Mutations in an antibody Fv against bacterial lactoylglutathione lyase

The Fv covered a surface of bacterial lactoylglutathione lyase made up of several strands, a neighboring helix and the adjoining loops. A valine-rich patch lay where the helix met the strands, and farther along came a run of acidic side chains near a tryptophan. All structures and binding outcomes described here were computed, not measured.

Target sequence: MRYLHTMIRVGNIERSVKFYKEALGFRVVRQEDHDEGKFTLVFLQSTAGEDRYAPQIELTYNWGVDTYEMGTAYGHVAYHVESMDEAVKKIEAAGFKLSYGPGRSPDGKKAMAFVQDPDGYKIELLEG

Starting Fv: VH: QVQLVQSGAEVKKPGSSVKVSCKASGYTDKDYNNSWVRQAPGQGLEWMGRIYSVTGFINYAQKFQGRVTITADKSTSTAYMELSSLRSEDTAVYYCARREYPKKKKKLREYWGQGTTVTVSS VL: QSVLTQPPSASGTPGQRVTISCSGSSSIIRNNLINWYQQLPGTAPKLLIYDNNKRLRGVPDRFSGSKSGTSASLAISGLQSEDEADYYCAAKDLKRSITVFGGGIKLTVL

Here is the predicted structure of the unmutated complex.
């Protein structure tokens, strides 16, 4: 069993693609336009190294739907960063900001931070 | 409503390149894809590639991989197809096709350009 | 390479129902969405049917699409003289974001 992707619904595909490409440095690896269903799928993955098994984030844009109820049950997805300072610099250069940190993980061993994507999906960044 | 206007006919020498433009006029949306399709004289349709305007994601037919470059300029609603290393077999009519995804109307719309004749002769 | 095969020609008389076929491997027909295009002489192609059987807005309901097994079909009921054209099937592979056309079929209305 291999983990393939996490899917999230987004209200604006251009805005979300900008965030994942420019703020997080991901690349688009697949796009599907579903004419009958009236939705677009965009798949992105990290470019930090070559890994043909790298998990992906799947952005689902339902045409004409610009908001979703997030509820209370969603937590976050976490990504490793080689340098917290460089990650924060890239996020800020793309016009986004952290929602927490940078700080230390609860055990004090790792630098950590949070950012939200444009639809409010929480993302944890961990150095180390 | 929306019209796709392609650049004019071209006569090219073997080994050269051609770049065909496809401009959407009238009411347009920013979210679209453009496909390029060619038709040699007396032959069928041959799909060359597609670009998505929002992501810039592109796929080419394997036959044209390495010779074709498809681009789009969202600010002018213009798509481009450039074919390099031309040979006589590339003589054809080149069509652009645009599929728009209006956010609020949820209607599928597909438009075709008038075609651009490219003649490759020595 | 996966190939869509269409007969080179077909004919009918006004008022008839004609069926235009498109065949391929079971994988190409089963795993892809089939579109149908009409090309009148001297003009650009026009999309008639998308996603196997959905008519584009403005296409008369006498045009219908279907697929089964290793083939897809475009049916034209109540054949009219203006239906004389070339017809192409196309397979749209959503995951690879590519399209492949069949060879086309010339429909003559006698």
């Amino acid at each position: 069993m291999r983990y393939l992707h996490t899917m999230i619904r987004v209200g604006n595909i251009e805005r979300s693609v900008k965030f994942y490409k420019e703020a997080l440095g991901f690349r688009v690896v697949r796009q599907e336009d579903h004419d009958e269903g009236k939705f677009t799928l965009v798949f992105l993955q990290s470019t930090a190294g070559e890994d043909r098994y790298a998990p992906q984030i799947e952005l689902t844009y339902n045409w004409g739907v610009d908001t979703y109820e997030m509820g209370t049950a969603y937590g976050h997805v976490a990504y490793h960063v080689e340098s917290m300072d460089e990650a924060v610099k890239k996020i800020e250069a793309a016009g986004f900001k952290l929602s927490y940190g940078p700080g230390r993980s609860p055990d004090g061993k790792k630098a950590m931070a949070f950012v939200q994507d444009p639809d409010g999906y929480k993302i944890e960044l961990l150095e180390g | 409503q929306v019209q796709l206007v392609q650049s004019g006919a071209e006569v090219k020498k073997p080994g050269s390149s051609v770049k065909v433009s496809c401009k959407a006029s009238g009411y347009t949306d920013k979210d679209y894809n453009n496909s390029w399709v060619r038709q040699a004289p007396g032959q069928g349709l041959e799909w060359m590639g597609r670009i998505y305007s929002v992501t810039g994601f592109i796929n080419y037919a394997q036959k044209f991989q390495g010779r074709v470059t498809i681009t789009a300029d969202k600010s002018t609603s213009t798509a481009y197809m450039e074919l390099s290393s031309l040979r006589s077999e590339d003589t054809a009519v080149y069509y652009c096709a645009r599929r728009e995804y209006p956010k609020k109307k949820k209607k599928l719309r597909e438009y075709w350009g008038q075609g651009t004749t490219v003649t490759v002769s020595s | 390479q996966s190939v869509l095969t269409q007969p080179p020609s077909a004919s009918g008389t006004p008022g008839q129902r004609v069926t235009i076929s498109c065949s391929g491997s079971s994988s190409i027909i089963r795993n892809n969405l089939i579109n149908w295009y009409q090309q009148l002489p001297g003009t650009a192609p026009k999309l008639l049917i998308y996603d196997n059987n959905k008519r584009l807005r403005g296409v008369p309901d006498r045009f219908s699409g279907s697929k089964s097994g290793t083939s897809a079909s475009l049916a034209i009921s109540g054949l009219q003289s203006e239906d004389e054209a070339d017809y192409y099937c196309a397979a749209k592979d959503l995951k690879r974001s590519i399209t492949v056309f069949g060879g086309g079929i010339k429909l003559t209305v006698l």

Residues are numbered sequentially along each chain, not by an antibody scheme. At the start, heavy-chain CDR-H2 lay across the target's helix and the strand from Val28 to Asp33, while CDR-H3 reached target Asp33, Asp35 and Trp63. The light chain mainly faced target His34, Asp35 and Glu36. Each design was made from the running best and compared with it.

1. It seemed that light-chain K95S left predicted affinity for the target about where it was. Lysine at this CDR-L3 position only grazed target Arg30 and Glu32, and serine did the same, while neighboring light-chain Leu94 picked up packing against Glu32. The lysine had formed no salt bridge, which probably explains why its charge was dispensable. The starting design remained the running best.

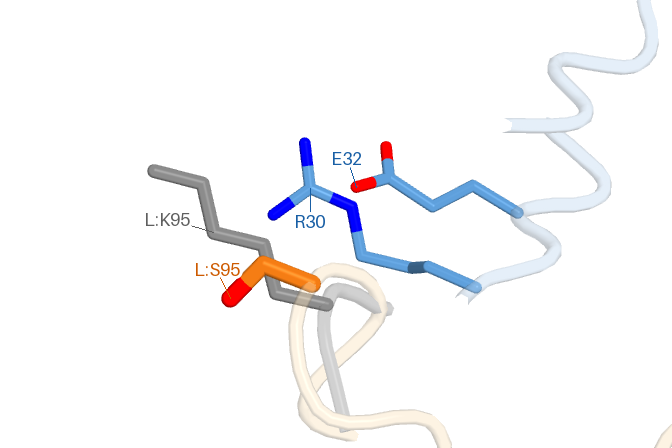
Light-chain K95S, with the old side chain in gray, the new one in orange, and target Arg30 and Glu32 in blue. Only one of the repeated predictions is pictured each time, with dashes for its possible hydrogen bonds; a bond that most other predictions lack is treated as absent in the text.

2. Carrying heavy-chain K106N, the modelled complex appeared about as stable as the running best. The CDR-H3 lysine had rested against target Lys38 and Trp63, whereas the shorter asparagine found no lasting partner. That packing was apparently worth little, perhaps because it also brought positive charges together. The mutation was not kept.

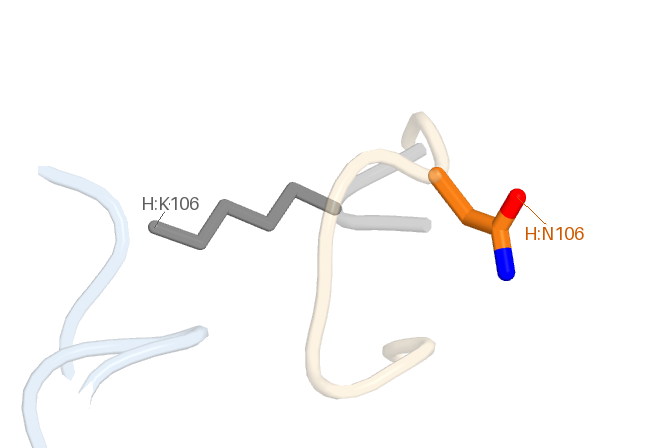
Heavy-chain K106N, with the old binder laid onto the new pose and no target residue near enough to draw.

3. The light-chain Y50R variant's predicted affinity was essentially maintained. This framework tyrosine had packed against target Asp35. Arginine could in principle have paired with target Asp35 or Glu36, but it only brushed them. Across the interface, heavy-chain Tyr52 and Val54 lost their packing against target Asp33 and Ile13, respectively, and heavy-chain Lys74 lost its salt bridge to target Glu14. The contacts did not explain why these losses were tolerated, and the running best stood.

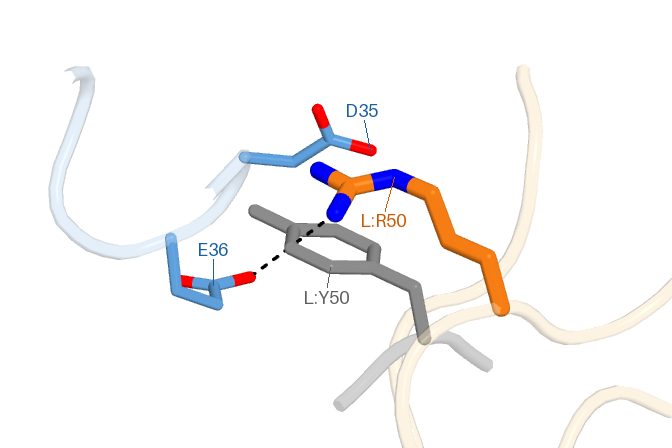
Light-chain Y50R beside target Asp35 and Glu36.

4. In this model, heavy-chain Y101L appeared to leave the Fv no better or worse at binding the target. The CDR-H3 tyrosine had hydrogen-bonded to target Asp33 and packed against it and Trp63. Leucine, with no polar group on its side chain, gave up Asp33 but lay against target Tyr61 and Trp63. Nonpolar contact with these rings may have offset the lost hydrogen bond. The mutation was not carried forward.

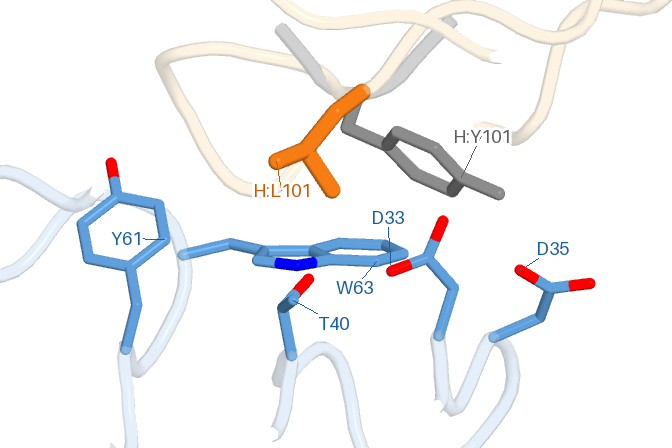
Heavy-chain Y101L among target Asp33, Asp35, Thr40, Tyr61 and Trp63.

5. For heavy-chain Y52L, the computed binding verdict was unfavorable. The CDR-H2 tyrosine had lain against target Gln31 and Asp33; leucine met Asp33 and Trp63 instead, and the pose shifted. Heavy-chain Val54 left target Ile13 and Glu14 for Trp63, and heavy-chain Thr55 exchanged target Val17 for Ile13. A new salt bridge from heavy-chain Arg50 to target Asp33 did not compensate. The broad tyrosine ring probably helped hold CDR-H2 in register, and it was retained.

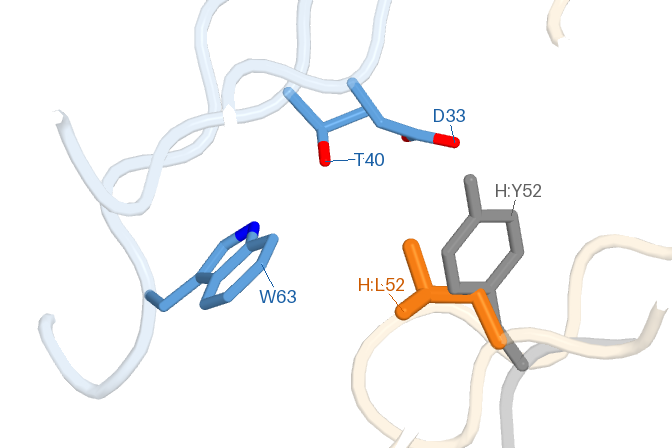
Heavy-chain Y52L near target Asp33, Thr40 and Trp63, with the old binder laid onto the new pose.

6. Heavy-chain N33E seemed to leave predicted affinity far lower. The CDR-H1 asparagine had made only glancing contact with target Asp33, yet with glutamate the Fv could not be placed reliably on the target. Repulsion between neighboring carboxylates was the likely cause: even a position that contributes little contact can be restricted in the charge it accepts. The mutation was discarded.

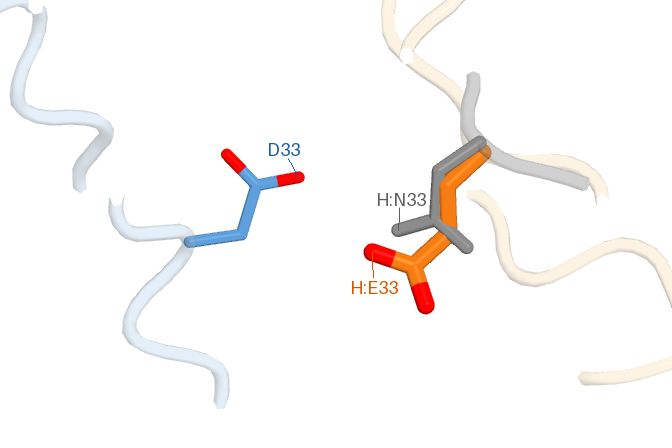
Heavy-chain N33E near target Asp33, with the variant laid onto the earlier design's pose.

7. With heavy-chain T55D, the modelled complex appeared far less stable than the running best. Threonine at this CDR-H2 position had nestled against target Val17, Val28 and Val42 while hydrogen-bonding to Gln31, a site well suited to a side chain with both a methyl and a hydroxyl group. The aspartate variant gave no dependable binding geometry, presumably because burying a charge among valines carries a heavy desolvation cost. Threonine stayed.

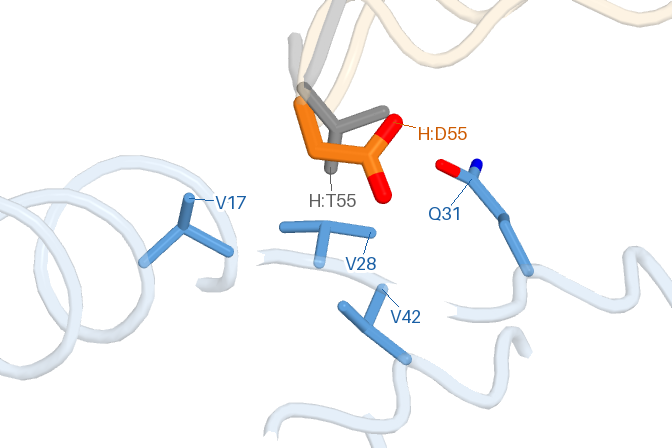
Heavy-chain T55D near target Val17, Val28, Gln31 and Val42, with the variant laid onto the earlier design's pose.

8. The predicted affinity of the variant combining light-chain L94F and S97M decreased sharply. In CDR-L3, Leu94 had packed against target His34, and Ser97 had just reached target Gln31. The variant's placement was too uncertain to assign new contacts. Larger hydrophobic side chains may have fitted poorly against this polar strand, but neither mutation could be blamed individually, and both were dropped.

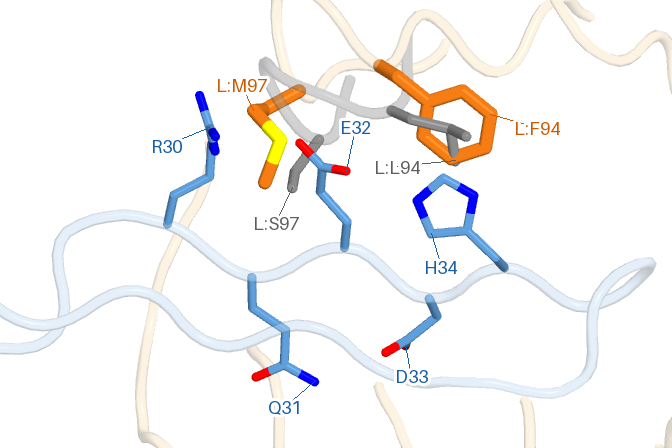
Light-chain L94F and S97M along target Arg30, Gln31, Glu32, Asp33 and His34.

9. In the model, heavy-chain Y101Q appeared to make the Fv better at binding the target. Glutamine gave up the tyrosine's contacts with target Asp33, but kept the packing against Trp63 and hydrogen-bonded to both Thr40 and Trp63. Heavy-chain Lys30 also gained a salt bridge to target Glu14. Since leucine had been neutral here, the benefit plausibly came from an amide that could donate and accept hydrogen bonds while lying against the ring. This design became the running best.

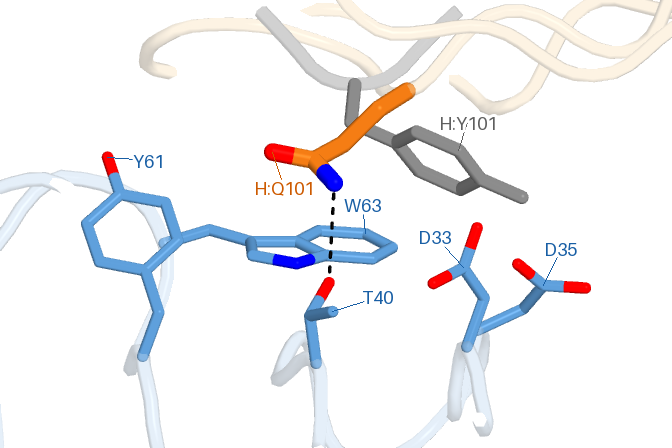
Heavy-chain Y101Q among target Asp33, Asp35, Thr40, Tyr61 and Trp63.

10. For light-chain N31S, the computed binding verdict was neutral. Neither asparagine nor serine at this CDR-L1 position made persistent contact with the target. The salt bridge from heavy-chain Lys30 to target Glu14 disappeared without evident cost, suggesting that it had mattered little to the previous gain. The mutation was not kept.

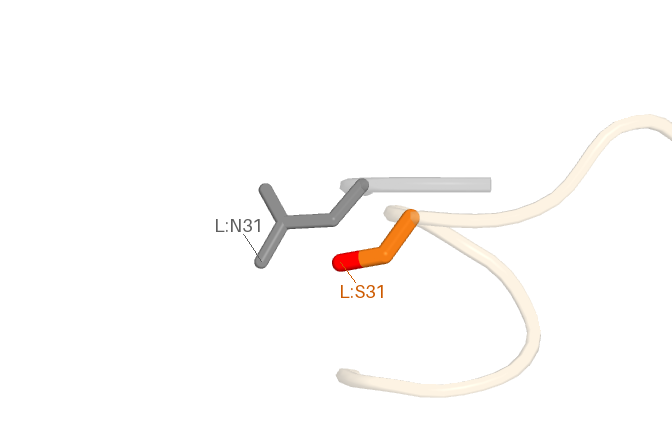
Light-chain N31S, with no target residue near enough to draw.

11. It seemed that heavy-chain F57D left predicted affinity much lower. The CDR-H2 phenylalanine had spread across target Val28, Val29 and Arg30, and with aspartate no convincing pose emerged. Although an arginine was nearby as a possible partner, a short carboxylate probably could not replace the ring's broad nonpolar contact with the strand. Phenylalanine was retained.

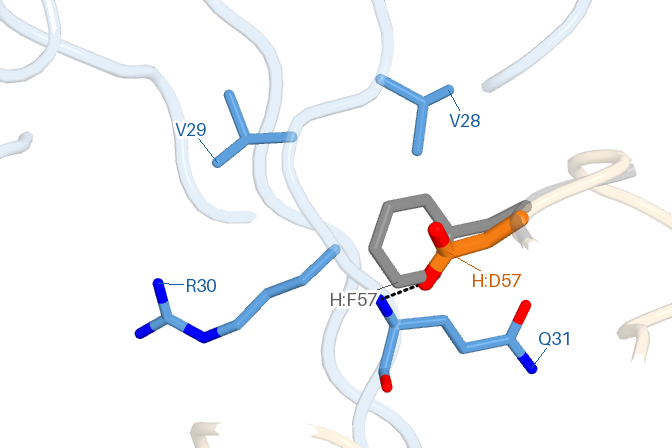
Heavy-chain F57D beside target Val28, Val29, Arg30 and Gln31.

12. Carrying heavy-chain V54I and light-chain S97Q, the modelled complex appeared more stable than the running best. In CDR-H2, valine had packed against target Ile13 and Glu14, and isoleucine kept only Glu14. In CDR-L3, where serine had skimmed target Gln31, the longer glutamine packed against Glu32. Elsewhere, heavy-chain Phe57 gained contact with target Gln31, heavy-chain Gln101 traded its hydrogen bond to target Thr40 for one to Asp35, and heavy-chain Lys103 formed a salt bridge with target Asp33. Heavy-chain Lys30 and Lys74 lost their bridges to target Glu14. Closer engagement of the acidic stretch may have outweighed the losses at the helix, though the mutations' separate effects were not resolved. Both joined Y101Q in the running best.

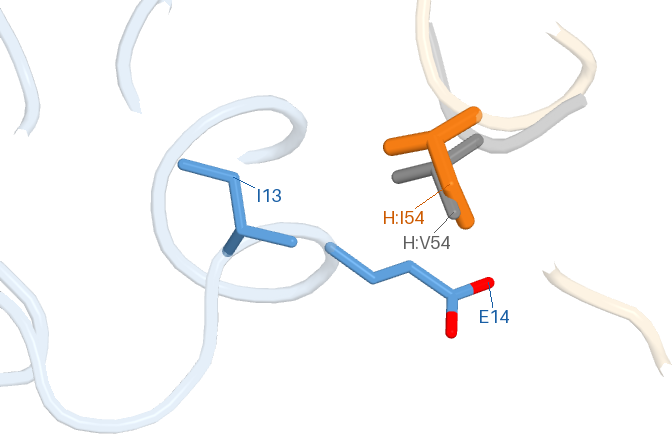
Heavy-chain V54I beside target Ile13 and Glu14.

13. With heavy-chain I54V and Q101M together, predicted affinity decreased steeply. The restored valine touched target Ile13 and Val17 as well as Glu14. Methionine packed against target Asp33 and Trp63 but lacked glutamine's hydrogen bond to Asp35, and the salt bridge from heavy-chain Lys103 to target Asp33 was lost. Valine had served in earlier designs, so the missing polar contacts were the likelier cause, but this pairing did not isolate either mutation. Neither was kept.

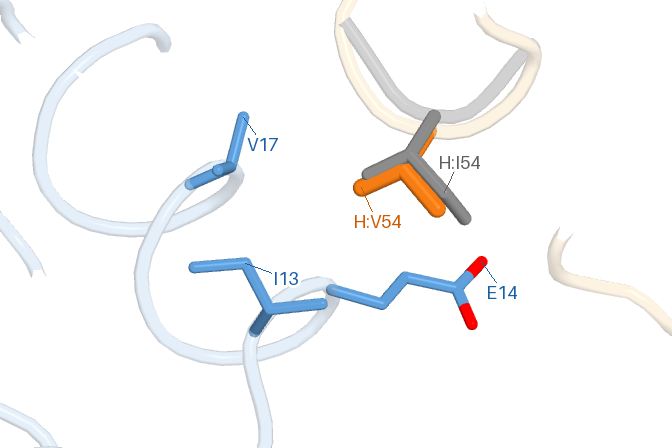
Heavy-chain I54V beside target Ile13, Glu14 and Val17.

14. In this model, light-chain L94K appeared to leave the Fv better at binding. By now the CDR-L3 leucine only grazed target Asp33 and His34, whereas lysine reached Glu36 and formed a salt bridge. Replacing an underused hydrophobic group with a flexible, complementary charge probably accounted for the gain, which came even though heavy-chain Phe57 lost contact with target Val28. The mutation was added to the running best.

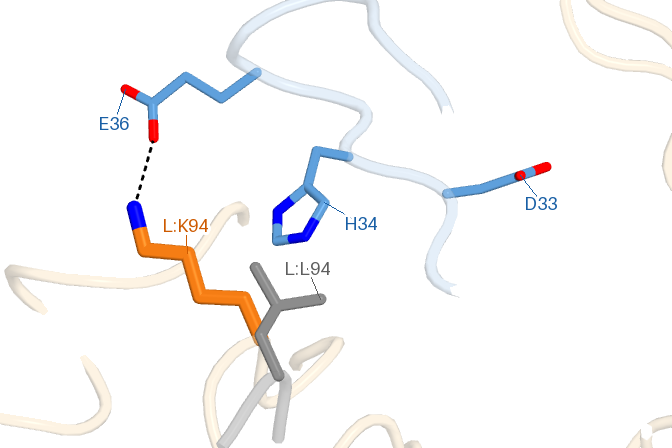
Light-chain L94K near target Asp33, His34 and Glu36.

15. For heavy-chain Y52H, the computed binding verdict was strongly unfavorable. Histidine kept the tyrosine's packing against target Gln31 but not Asp33. Heavy-chain Gln101 lost its hold on target Asp35 and Trp63, bonding to Thr40 instead, and heavy-chain Lys103 lost its salt bridge to target Asp33. Heavy-chain Arg50 took up that aspartate and heavy-chain Phe57 regained target Val28, without rescuing the design. As with leucine, a smaller side chain seemed unable to support the surrounding contacts, so tyrosine stayed.

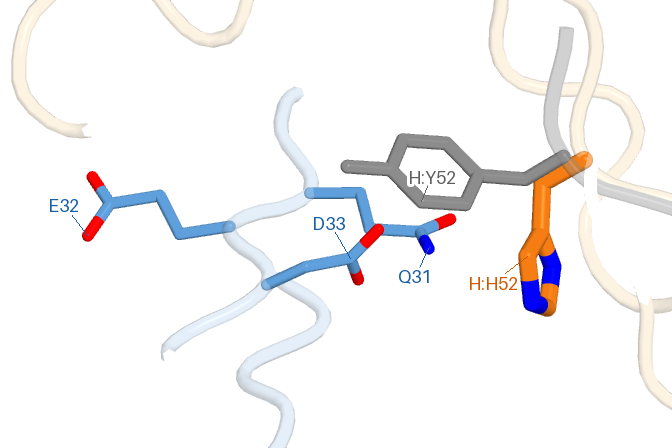
Heavy-chain Y52H beside target Gln31, Glu32 and Asp33.

16. Light-chain Q97T seemed to leave predicted affinity far lower. Glutamine had packed against target Glu32, while the short, branched threonine made no stable contact. Light-chain Lys94 also lost its salt bridge to target Glu36, although heavy-chain Phe57 recovered target Val28. Glutamine's reach may therefore have both supplied contact and positioned CDR-L3 for the salt bridge. The mutation was discarded.

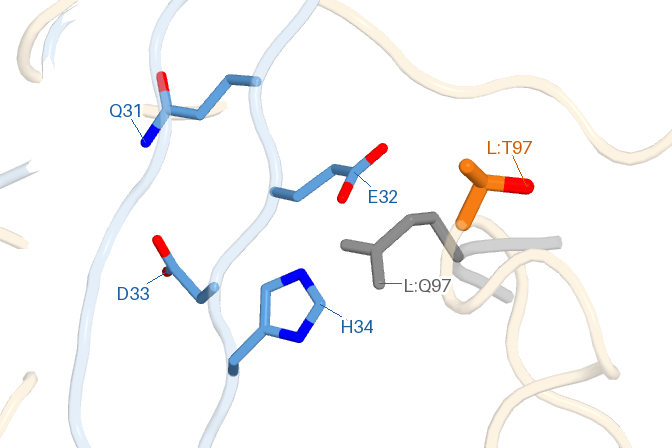
Light-chain Q97T along target Gln31, Glu32, Asp33 and His34.

The best design overall was design 14, carrying heavy-chain V54I and Y101Q with light-chain L94K and S97Q. It was predicted to bind far better than the starting Fv, and its interface was modelled with confidence.

Final Fv: VH: QVQLVQSGAEVKKPGSSVKVSCKASGYTDKDYNNSWVRQAPGQGLEWMGRIYSITGFINYAQKFQGRVTITADKSTSTAYMELSSLRSEDTAVYYCARREQPKKKKKLREYWGQGTTVTVSS VL: QSVLTQPPSASGTPGQRVTISCSGSSSIIRNNLINWYQQLPGTAPKLLIYDNNKRLRGVPDRFSGSKSGTSASLAISGLQSEDEADYYCAAKDKKRQITVFGGGIKLTVL

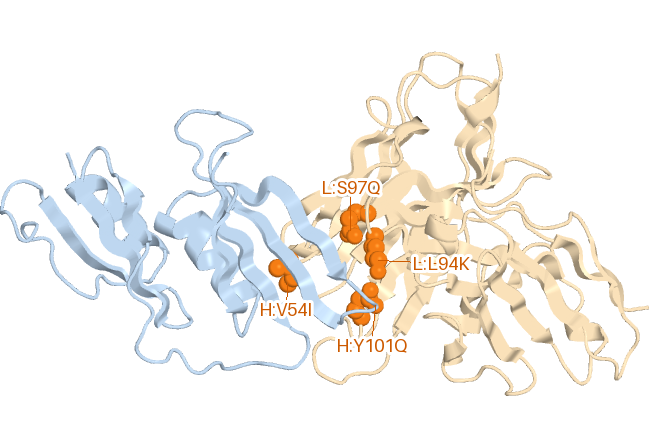
The whole final complex, with the target in pale blue, the Fv in pale orange and the side chains that differ from the start as orange spheres.

Over the target's valine patch and adjoining strand, the predictions favored an uncharged CDR-H2 face: heavy-chain Thr55, small and partly nonpolar, against target Val17, Val28 and Val42; heavy-chain Phe57 along target Val29 to Gln31; and the full ring of heavy-chain Tyr52 over target Gln31 and Asp33. Heavy-chain Ile54 lay against target Glu14, but its own contribution was never isolated.

Along the acidic stretch, they favored long polar or positive side chains that reached a specific partner. Heavy-chain Lys103 paired with target Asp33, heavy-chain Arg99 and light-chain Lys92 with target Asp35, and light-chain Lys94 with target Glu36. Glutamine suited light-chain position 97, against target Glu32, and heavy-chain position 101, where it bonded to target Asp35 and joined heavy-chain Pro102 and Lys103 around target Trp63. A positive charge that found no partner, as at light-chain position 50, brought no predicted gain.

The predictions argued against acidic residues at heavy-chain positions 33, 55 and 57, and against smaller side chains in place of heavy-chain Tyr52 or light-chain Gln97. They also disfavored bulky hydrophobic residues at light-chain positions 94 and 97 together, and heavy-chain Met101 combined with Val54.